The starting design is a helical minibinder of 76 residues, set against a bacterial protein, catabolite control protein A. All the structures and binding outcomes discussed here come from computation, and none from measurement.

Target: MAATIYDIAKLAGVSKSTVSRVLNKQTNISEEAHKKVLQAIKELDYQPSKLARALTSSGFDAIMVISNRSTKTTSGNPYFSEIIHSISVEAERENFDLILQTAKNSEDELQKCLTKIQQKMIKGIIMLSSPADETFFDKIDAYNIPIVVTGKVEGAYQNIYSVDTDNFGDSYALTEFLIQSGHKKNSLYPRSTRLSCLR

Starting design: MSLSARGLNRLLSSGNRRIADVFLRIALAIMFLQFGDVEEMDRFFESLDEELPPSRRRRFRRMYRSVRDRFERRRR

Co-folded model of the target and the binder:
């Protein structure tokens, strides 16, 4: 029914290995071979299986969204469904699937993250809350996948990116506090009530 | 700082551009939901854009507009 990698290789006059490299967007392929493979894909109307790509590449194109049941950021959060929808829309634009996961505590959260990373099931993580365990990011940063956290992250990490409410119209009190204290902490958390300026 | 210029530069200089792009889009989408104000986001964007090397500004601007336009359409 559907064309296979073998059919592409035959039509393009290249090895299956070369076809796999083109499908996985790897380098070290001649421009001529690349063109032949792309033309064969078009002529055969090839639709690559996500499973077949995962078996010939570095894993699935998926992003895990994980929430910790021991926090209040997901259950009863009025923005939870809107956040998930917006993440889904942006992931889809880049052809990433979402995996939704819950965890009962920070230890469980770390283990579920590490398991998915090690199984090559995901290429990145969105955490809906900061973990309670202060050593969480120390343990996971070495695995070299991006993690976006909706919440505060202390410290400098290679792969951890905090997205928190940071109102550009900083509250007068917060701005004055930072000036007077000479504070070395780079956390600016103006009141979230400034997010609604549509009155 | 929620998304610093240093963090943005590090993400944009990642060797895997597709992964970097999706995570930047997701971070921007979350920020639009948290701010809820396109004018405040535009001011934030302008401050970060000024801190980026020119070679990364075009890519960042394209992604920002894409997310911004989607956010505005959804709010109608």
């Amino acid at each position: 029914m559907a064309a296979t990698i073998y059919d592409i290789a035959k039509l393009a006059g290249v090895s299956k290995s070369t076809v796999s490299r083109v499908l996985n967007k790897q380098t070290n392929i001649s421009e001529e071979a690349h063109k032949k493979v792309l033309q064969a894909i078009k002529e055969l109307d090839y639709q690559p299986s996500k499973l077949a790509r995962a078996l010939t590449s570095s894993g699935f194109d998926a992003i895990m969204v994980i929430s910790n049941r021991s926090t209040k950021t997901t259950s009863g959060n009025p923005y939870f469904s809107e956040i998930i929808h917006s993440i889904s829309v942006e992931a889809e634009r880049e052809n990433f699937d979402l995996i939704l996961q819950t965890a009962k505590n920070s230890e469980d959260e770390l283990q579920k993250c590490l398991t998915k990373i090690q199984q090559k099931m995901i290429k990145g993580i969105i955490m809906l809350s900061s973990p309670a365990d202060e050593t969480f990011f120390d343990k996971i940063d070495a695995y070299n996948i991006p993690i976006v956290v909706t919440g505060k992250v202390e410290g400098a990490y290679q792969n951890i990116y905090s997205v928190d409410t940071d109102n550009f119209g900083d509250s007068y009190a917060l701005t004055e506090f930072l000036i007077q204290s000479g504070h070395k902490k780079n956390s600016l958390y103006p009141r979230s009530t400034r997010l609604s300026c549509l009155r | 700082m929620s998304l610093s210029a240093r963090g943005l530069n590090r993400l944009l200089s990642s060797g895997n551009r597709r992964i970097a792009d999706v995570f930047l889009r997701i971070a921007l989408a979350i920020m639009f939901l948290q701010f809820g104000d396109v004018e405040e986001m535009d001011r934030f964007f302008e401050s970060l854009d000024e801190e980026l090397p020119p070679s990364r500004r075009r890519r960042f601007r394209r992604m920002y507009r894409s997310v911004r336009d989607r956010f505005e359409r959804r709010r109608r």

The binder's second helix lies along the target. Its I19, V22, F23 and I26 cover a largely nonpolar surface that includes the target's I63, F96, I126 and P146, while its R18 and R25 reach acidic residues alongside. From the first helix, R10 and L11 meet the target's Q158 and Y161, and from the fourth, R70 and R74 form salt bridges with the target's E90 and E82. Each trial edits the best design so far, called the parent, and every edited position belongs to the binder.

What happens with F23→N/F44→L? The modelled interface deteriorates sharply, and the model cannot place the binder with confidence. In the parent, F23 lies among the target's I63, G124, I125, I126, P146 and V148, whereas F44, in the third helix, makes no lasting contact. Putting a small polar amide into that greasy pocket is the likelier cause, though the edits are not tested apart.

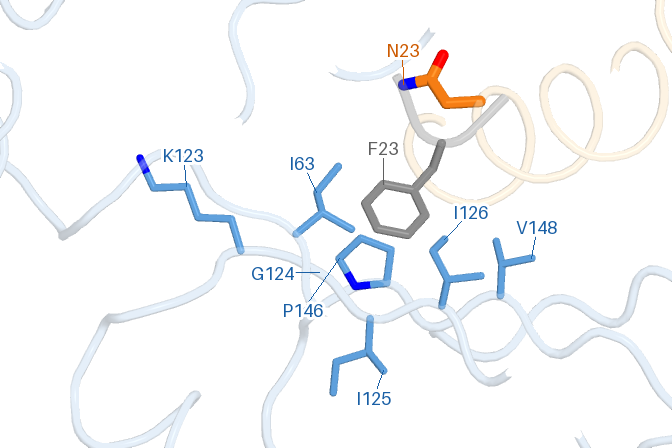
F23→N overlaid on the parent's pose near target I63, I126, P146 and V148, with the old side chain gray, the new one orange and target residues blue. The close-ups each come from a single predicted structure, whose polar contacts are dashed; the text goes by what most predictions agree on, which may be fewer bonds.

How does R25→Y/R70→A fare? It scores far below the parent, again without a reliable pose. Both arginines form salt bridges with the target's E90, and R25 also pairs with E94. Neither replacement can supply a charge, but this trial cannot say whether lost charge, added bulk or something else is responsible.

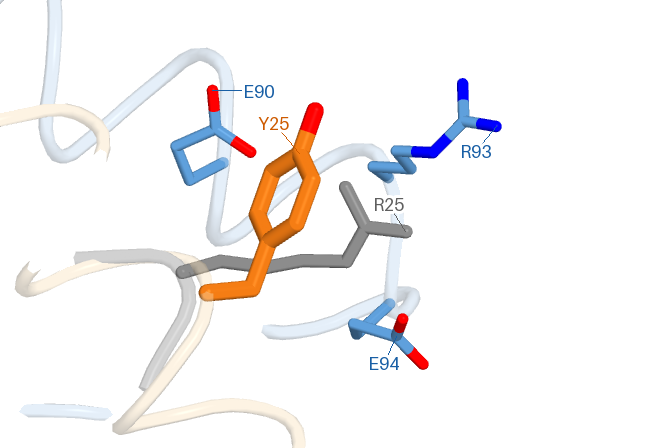
R25→Y overlaid on the parent's pose, beside target E90, R93 and E94.

What does M1→P do? The predicted effect is neutral, and the parent stays. The terminal methionine has no stable contact, and proline only grazes the target's V153, S162 and D164, so little is gained or lost.

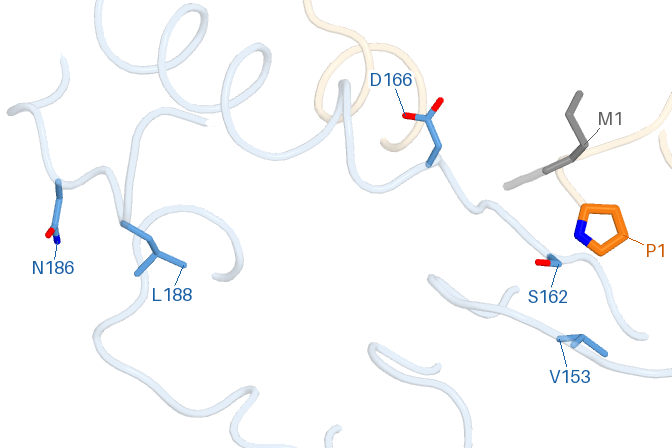
M1→P, with target V153, S162 and D166.

And F23→Y, which adds a hydroxyl to the ring? The design is less likely to bind, by the model. Tyrosine keeps much of the pocket and hydrogen-bonds to the backbone of the target's I125 and P146, but it no longer rests against I126. The pose moves, and the binder's I19 loses P146 while its R74 loses the salt bridge to E82. The pocket seems to fit an unadorned phenyl ring, and new hydrogen bonds do not make up for disturbing that fit.

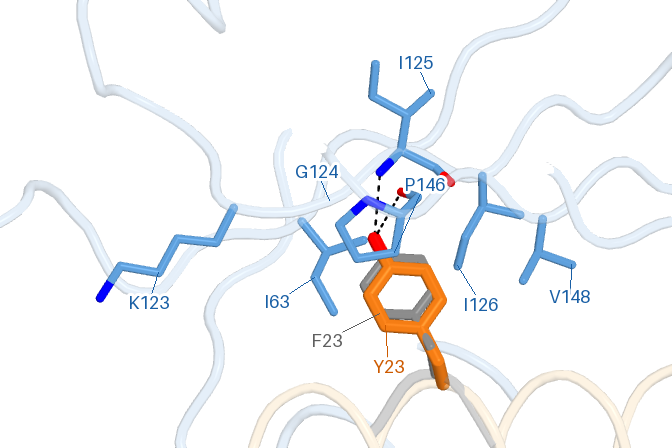
F23→Y among target I63, I125, I126, P146 and V148.

What comes of E40→Q? It scores level with the parent and is not kept. The glutamate, in the third helix, only brushes the target's R194, and glutamine holds no contact. The pose shifts and picks up some packing elsewhere, with no net benefit.

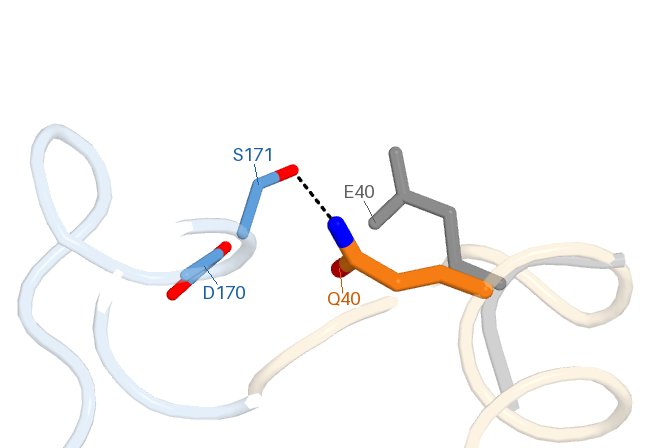
E40→Q near target D170 and S171, with the old binder overlaid on the new pose.

What about R25→S? The modelled interface improves, and this design becomes the parent. Arginine had salt bridges to the target's E90 and E94, but also sat near the like charge of R93. Serine simply hydrogen-bonds to E90. The pose adjusts, bringing the binder's I26 and A29 against E90 and its I30 against I83, while V22 leaves A91 and R70 leaves V89. A short polar side chain probably relieves repulsion and lets the helix settle, which here appears to be worth more than the salt bridges.

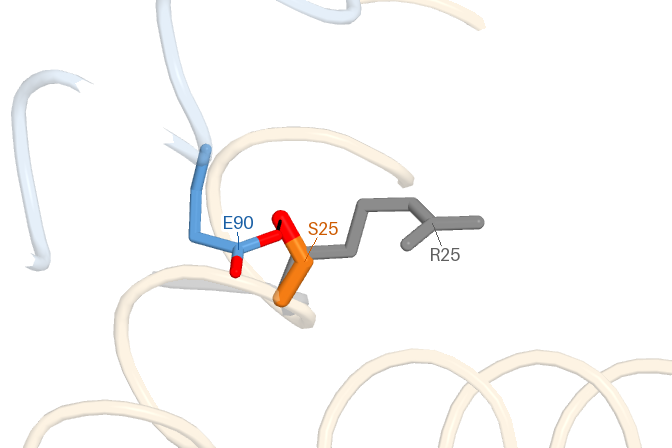
R25→S beside target E90, with the old binder overlaid on the new pose.

Where does G7→D/F35→M lead? The predicted effect is positive, and both edits are carried forward. Glycine hardly reached the target's Y161, whereas aspartate rests against it. At the far end of the second helix, methionine meets the target's T165, where phenylalanine had no lasting contact. The binder's R10 also gains contact with Y161 and a hydrogen bond to the backbone of I160. Either edit, or both, could account for the gain.

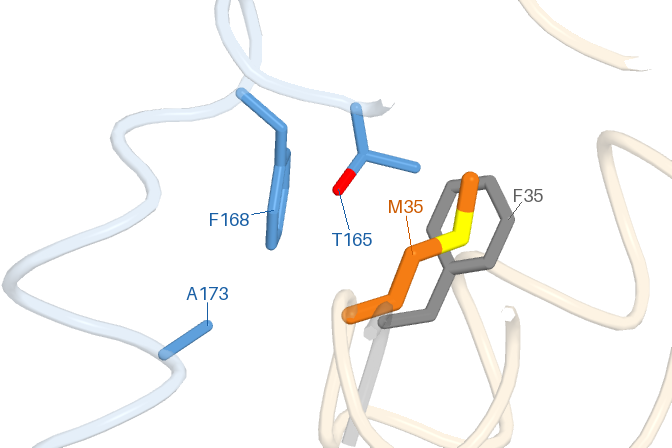
F35→M, with target T165, F168 and A173.

How does the design respond to R70→L? It scores far below the parent. Leucine touches the target's V89 but gives up the salt bridge to E90, and as the pose shifts, the binder's S25 loses its hydrogen bond to E90 and A29 loses contact with it too. A nonpolar side chain may sit poorly by the charged E90 and R93, although this trial alone does not show that the salt bridge is needed.

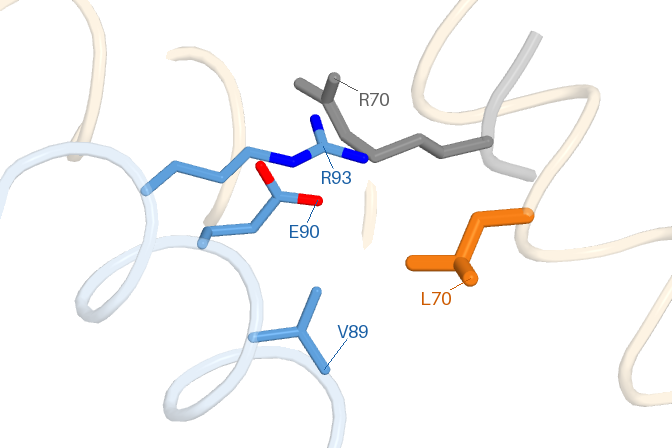
R70→L beside target V89, E90 and R93.

What follows from L3→F/I19→L? The modelled interface improves greatly, giving a new parent. Both positions keep their partners: residue 3 lies against the target's Y161 and shares a backbone hydrogen bond with S162, while residue 19 touches F96, K123 and P146. The visible gain is at the binder's N-terminus, where M1 now lies on the target's V163 and T165 and S2 hydrogen-bonds to the backbone of S162. A few contacts elsewhere are lost. An aromatic ring beside Y161 may steady this loop, and leucine suits a helix better than isoleucine does, but their contributions cannot be separated.

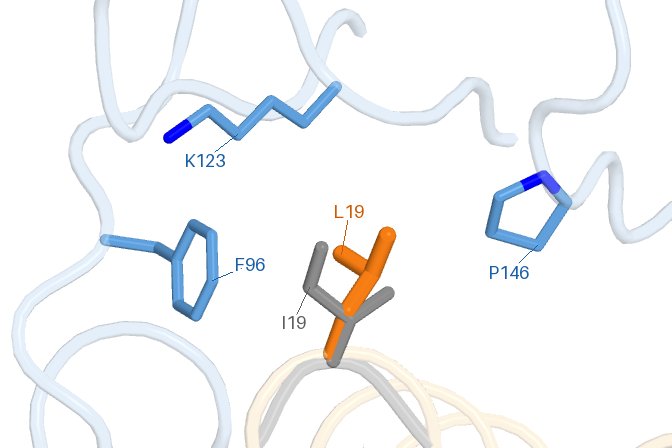
I19→L, with target F96, K123 and P146.

What is the effect of L11→A? Binding becomes less likely, by the model. Alanine still touches the target's Y161, and the binder even gains some packing along its second helix. A methyl group covers less of an aromatic ring than leucine does, which plausibly explains the drop.

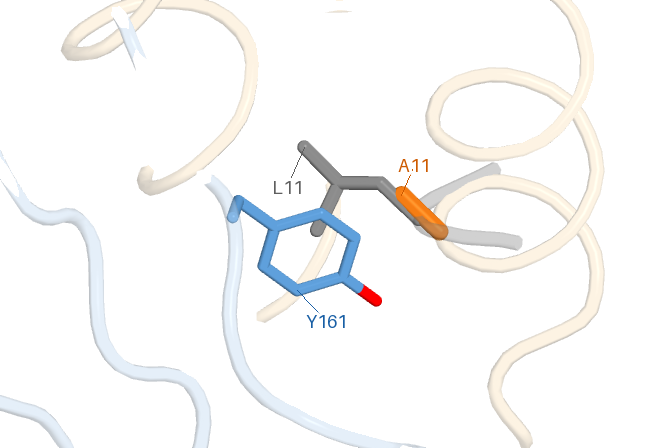
L11→A beside target Y161.

How about L33→I/E40→N? The modelled interface is essentially unchanged, so the parent stands. Isoleucine retains leucine's contacts with the target's E82 and I83 and adds Y79, while position 40 stays clear of the target. The pose shifts, and the binder's R74 comes away from H85. Position 33 appears to accept either aliphatic shape.

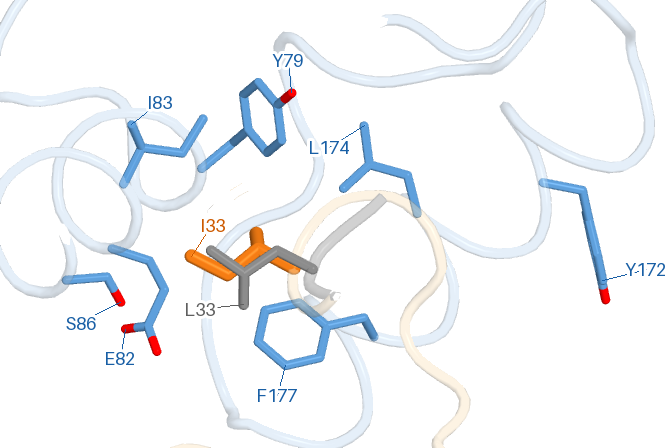
L33→I, with target Y79, E82 and I83.

What does L11→T bring? The predicted effect is strongly negative. Threonine hydrogen-bonds to the target's Y161 in place of leucine's nonpolar contact, and the N-terminal loop loosens: the binder's M1 leaves V163 and T165, and S2 loses its bond to the backbone of S162. Together with the alanine result, this suggests that Y161 needs leucine's nonpolar bulk, for which a hydrogen bond is a poor substitute.

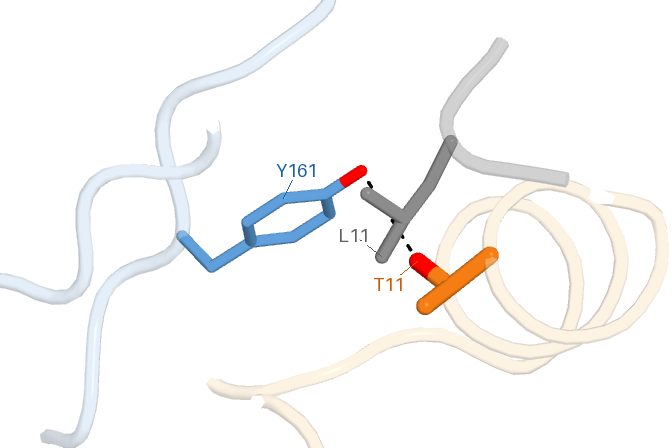
L11→T beside target Y161.

Where does R10→Y/S25→N land? It scores below the parent. Arginine hydrogen-bonds to the backbone of the target's Y157, Q158 and I160, whereas tyrosine merely leans on Q158 and Y161. Asparagine at 25 still touches E90 but lacks serine's hydrogen bond. Each edit removes polar bonding, so either may contribute.

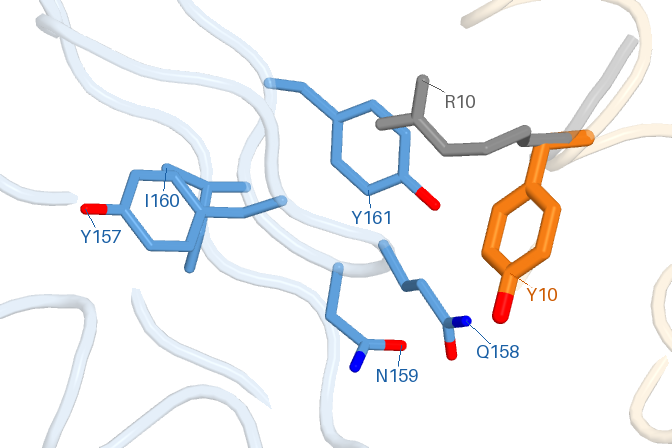
R10→Y, with target Y157, Q158, I160 and Y161.

What happens under L11→Y/L19→R? The modelled interface deteriorates a great deal. Tyrosine remains against the target's Y161. Arginine gains a hydrogen bond to the backbone of N144, but abandons F96 and brings a positive charge beside K123. The binder's F23 also loses I125 and V148, and its M1 loses V163. A charge at the pocket's rim may unseat F23, though the bulkier residue at 11 could share the blame.

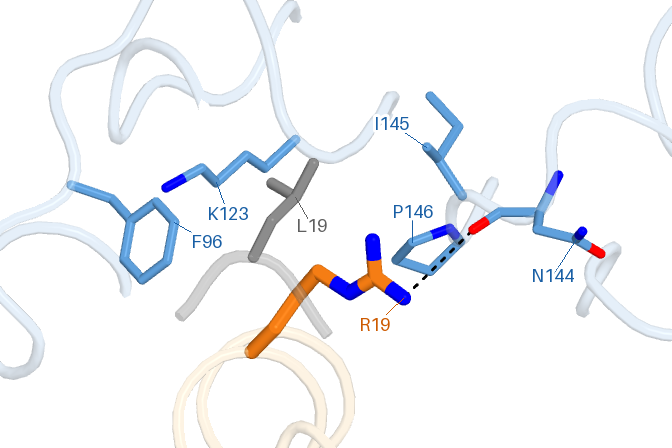
L19→R, with target F96, K123, N144 and P146.

And E40→G/R70→N? The design is about as likely to bind as the parent, by the model, and is not kept. Position 40 again makes no lasting contact. Asparagine at 70 only skims the target's V89, E90 and R93, so the salt bridge to E90 disappears at little apparent cost.

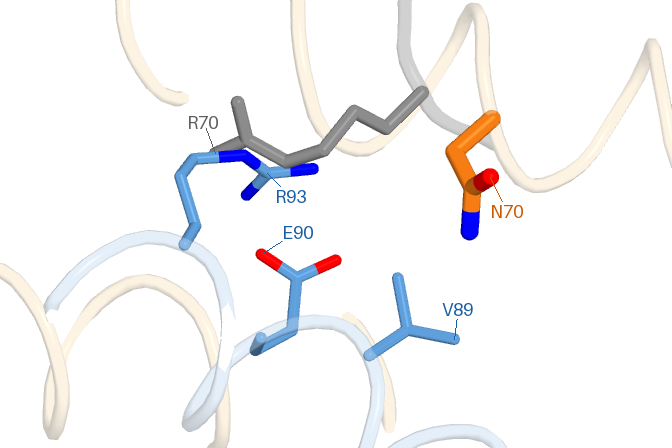
R70→N beside target V89, E90 and R93.

What does R70→S do alone? It scores on a par with the parent, which remains in place. The salt bridge to the target's E90 goes, but so does this position's repulsion with R93, which now hydrogen-bonds to the binder's S70 and S66. The bridge therefore seems dispensable. Leucine, tried on an earlier parent, may have suffered more from being nonpolar than from being uncharged.

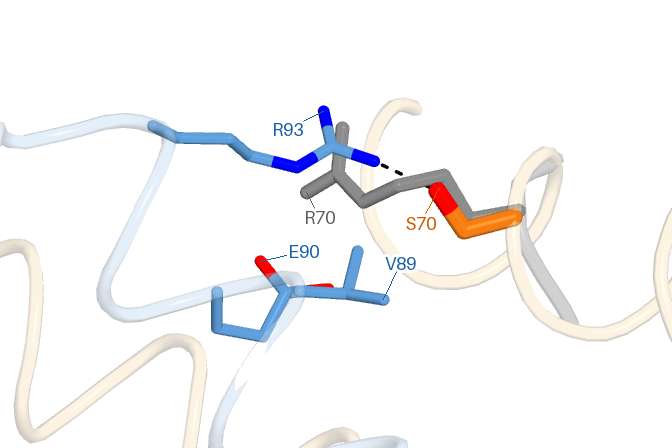
R70→S beside target V89, E90 and R93.

What comes of L19→F/F23→L, which swaps the two side chains? The predicted effect is negative. Phenylalanine at 19 keeps the old partners and adds the target's I63 and G124, but leucine at 23 holds only P146 and V148, losing I63, G124, I125 and I126. A ring at the rim apparently cannot replace one inside the pocket.

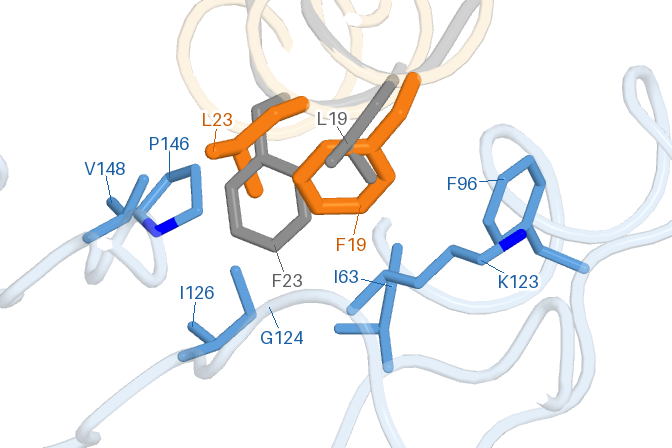
L19→F/F23→L among target I63, F96, I126, P146 and V148.

How does D7→E/R18→L turn out? The design is much less likely to bind, by the model. Glutamate at 7 only grazes the target's Y161 and its neighbours. Leucine at 18 still touches E94 and F96, but cannot make arginine's salt bridge to D61 or its hydrogen bond to the backbone of E94. The pose moves, and the binder's M1 and S2 lose packing contacts. The loss of the arginine is a plausible cause, but it is not isolated.

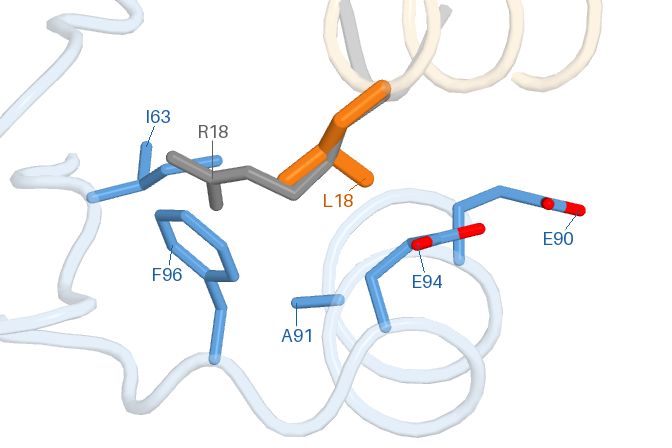
R18→L near target E94 and F96, with the old binder overlaid on the new pose.

The best design overall carries L3→F/G7→D/I19→L/R25→S/F35→M. It scores far above the start, and its interface is predicted with confidence.

Final design: MSFSARDLNRLLSSGNRRLADVFLSIALAIMFLQMGDVEEMDRFFESLDEELPPSRRRRFRRMYRSVRDRFERRRR

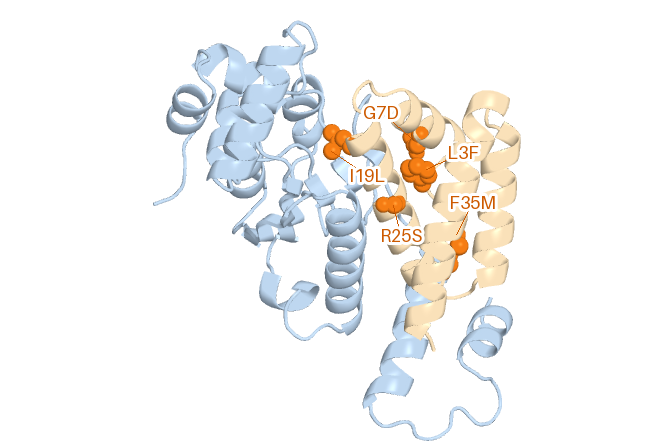
The final complex, with the target pale blue, the binder pale orange and the side chains that differ from the start shown as orange spheres.

What, then, does this target want? The predictions favor phenylalanine at binder position 23, filling the pocket around the target's I63, I126, P146 and V148, with nonpolar L19, V22, I26 and I30 beside it. They also favor leucine at 11 against the target's Y161, in a cluster with the binder's F3, D7 and R10, next to an N-terminal loop that hydrogen-bonds along the target's S162 and D164. Facing the target's E90 and R93, a small serine is preferred at 25, while 70 accepts arginine, serine or asparagine. The arginines at 10 and 18, which bond to the target's backbone and, for R18, to D61, look worth keeping, though each was only changed alongside another edit. The same caution applies to F3, D7, L19 and M35, which arrived in pairs. Position 40 tolerates variety, and 33 takes leucine or isoleucine.

The predictions argue against a polar or smaller residue at 23, alanine or threonine at 11, leucine at 70 and, less certainly, a positive charge at 19. At both main nonpolar anchors, positions 11 and 23, they favor a close fit over an extra hydrogen bond.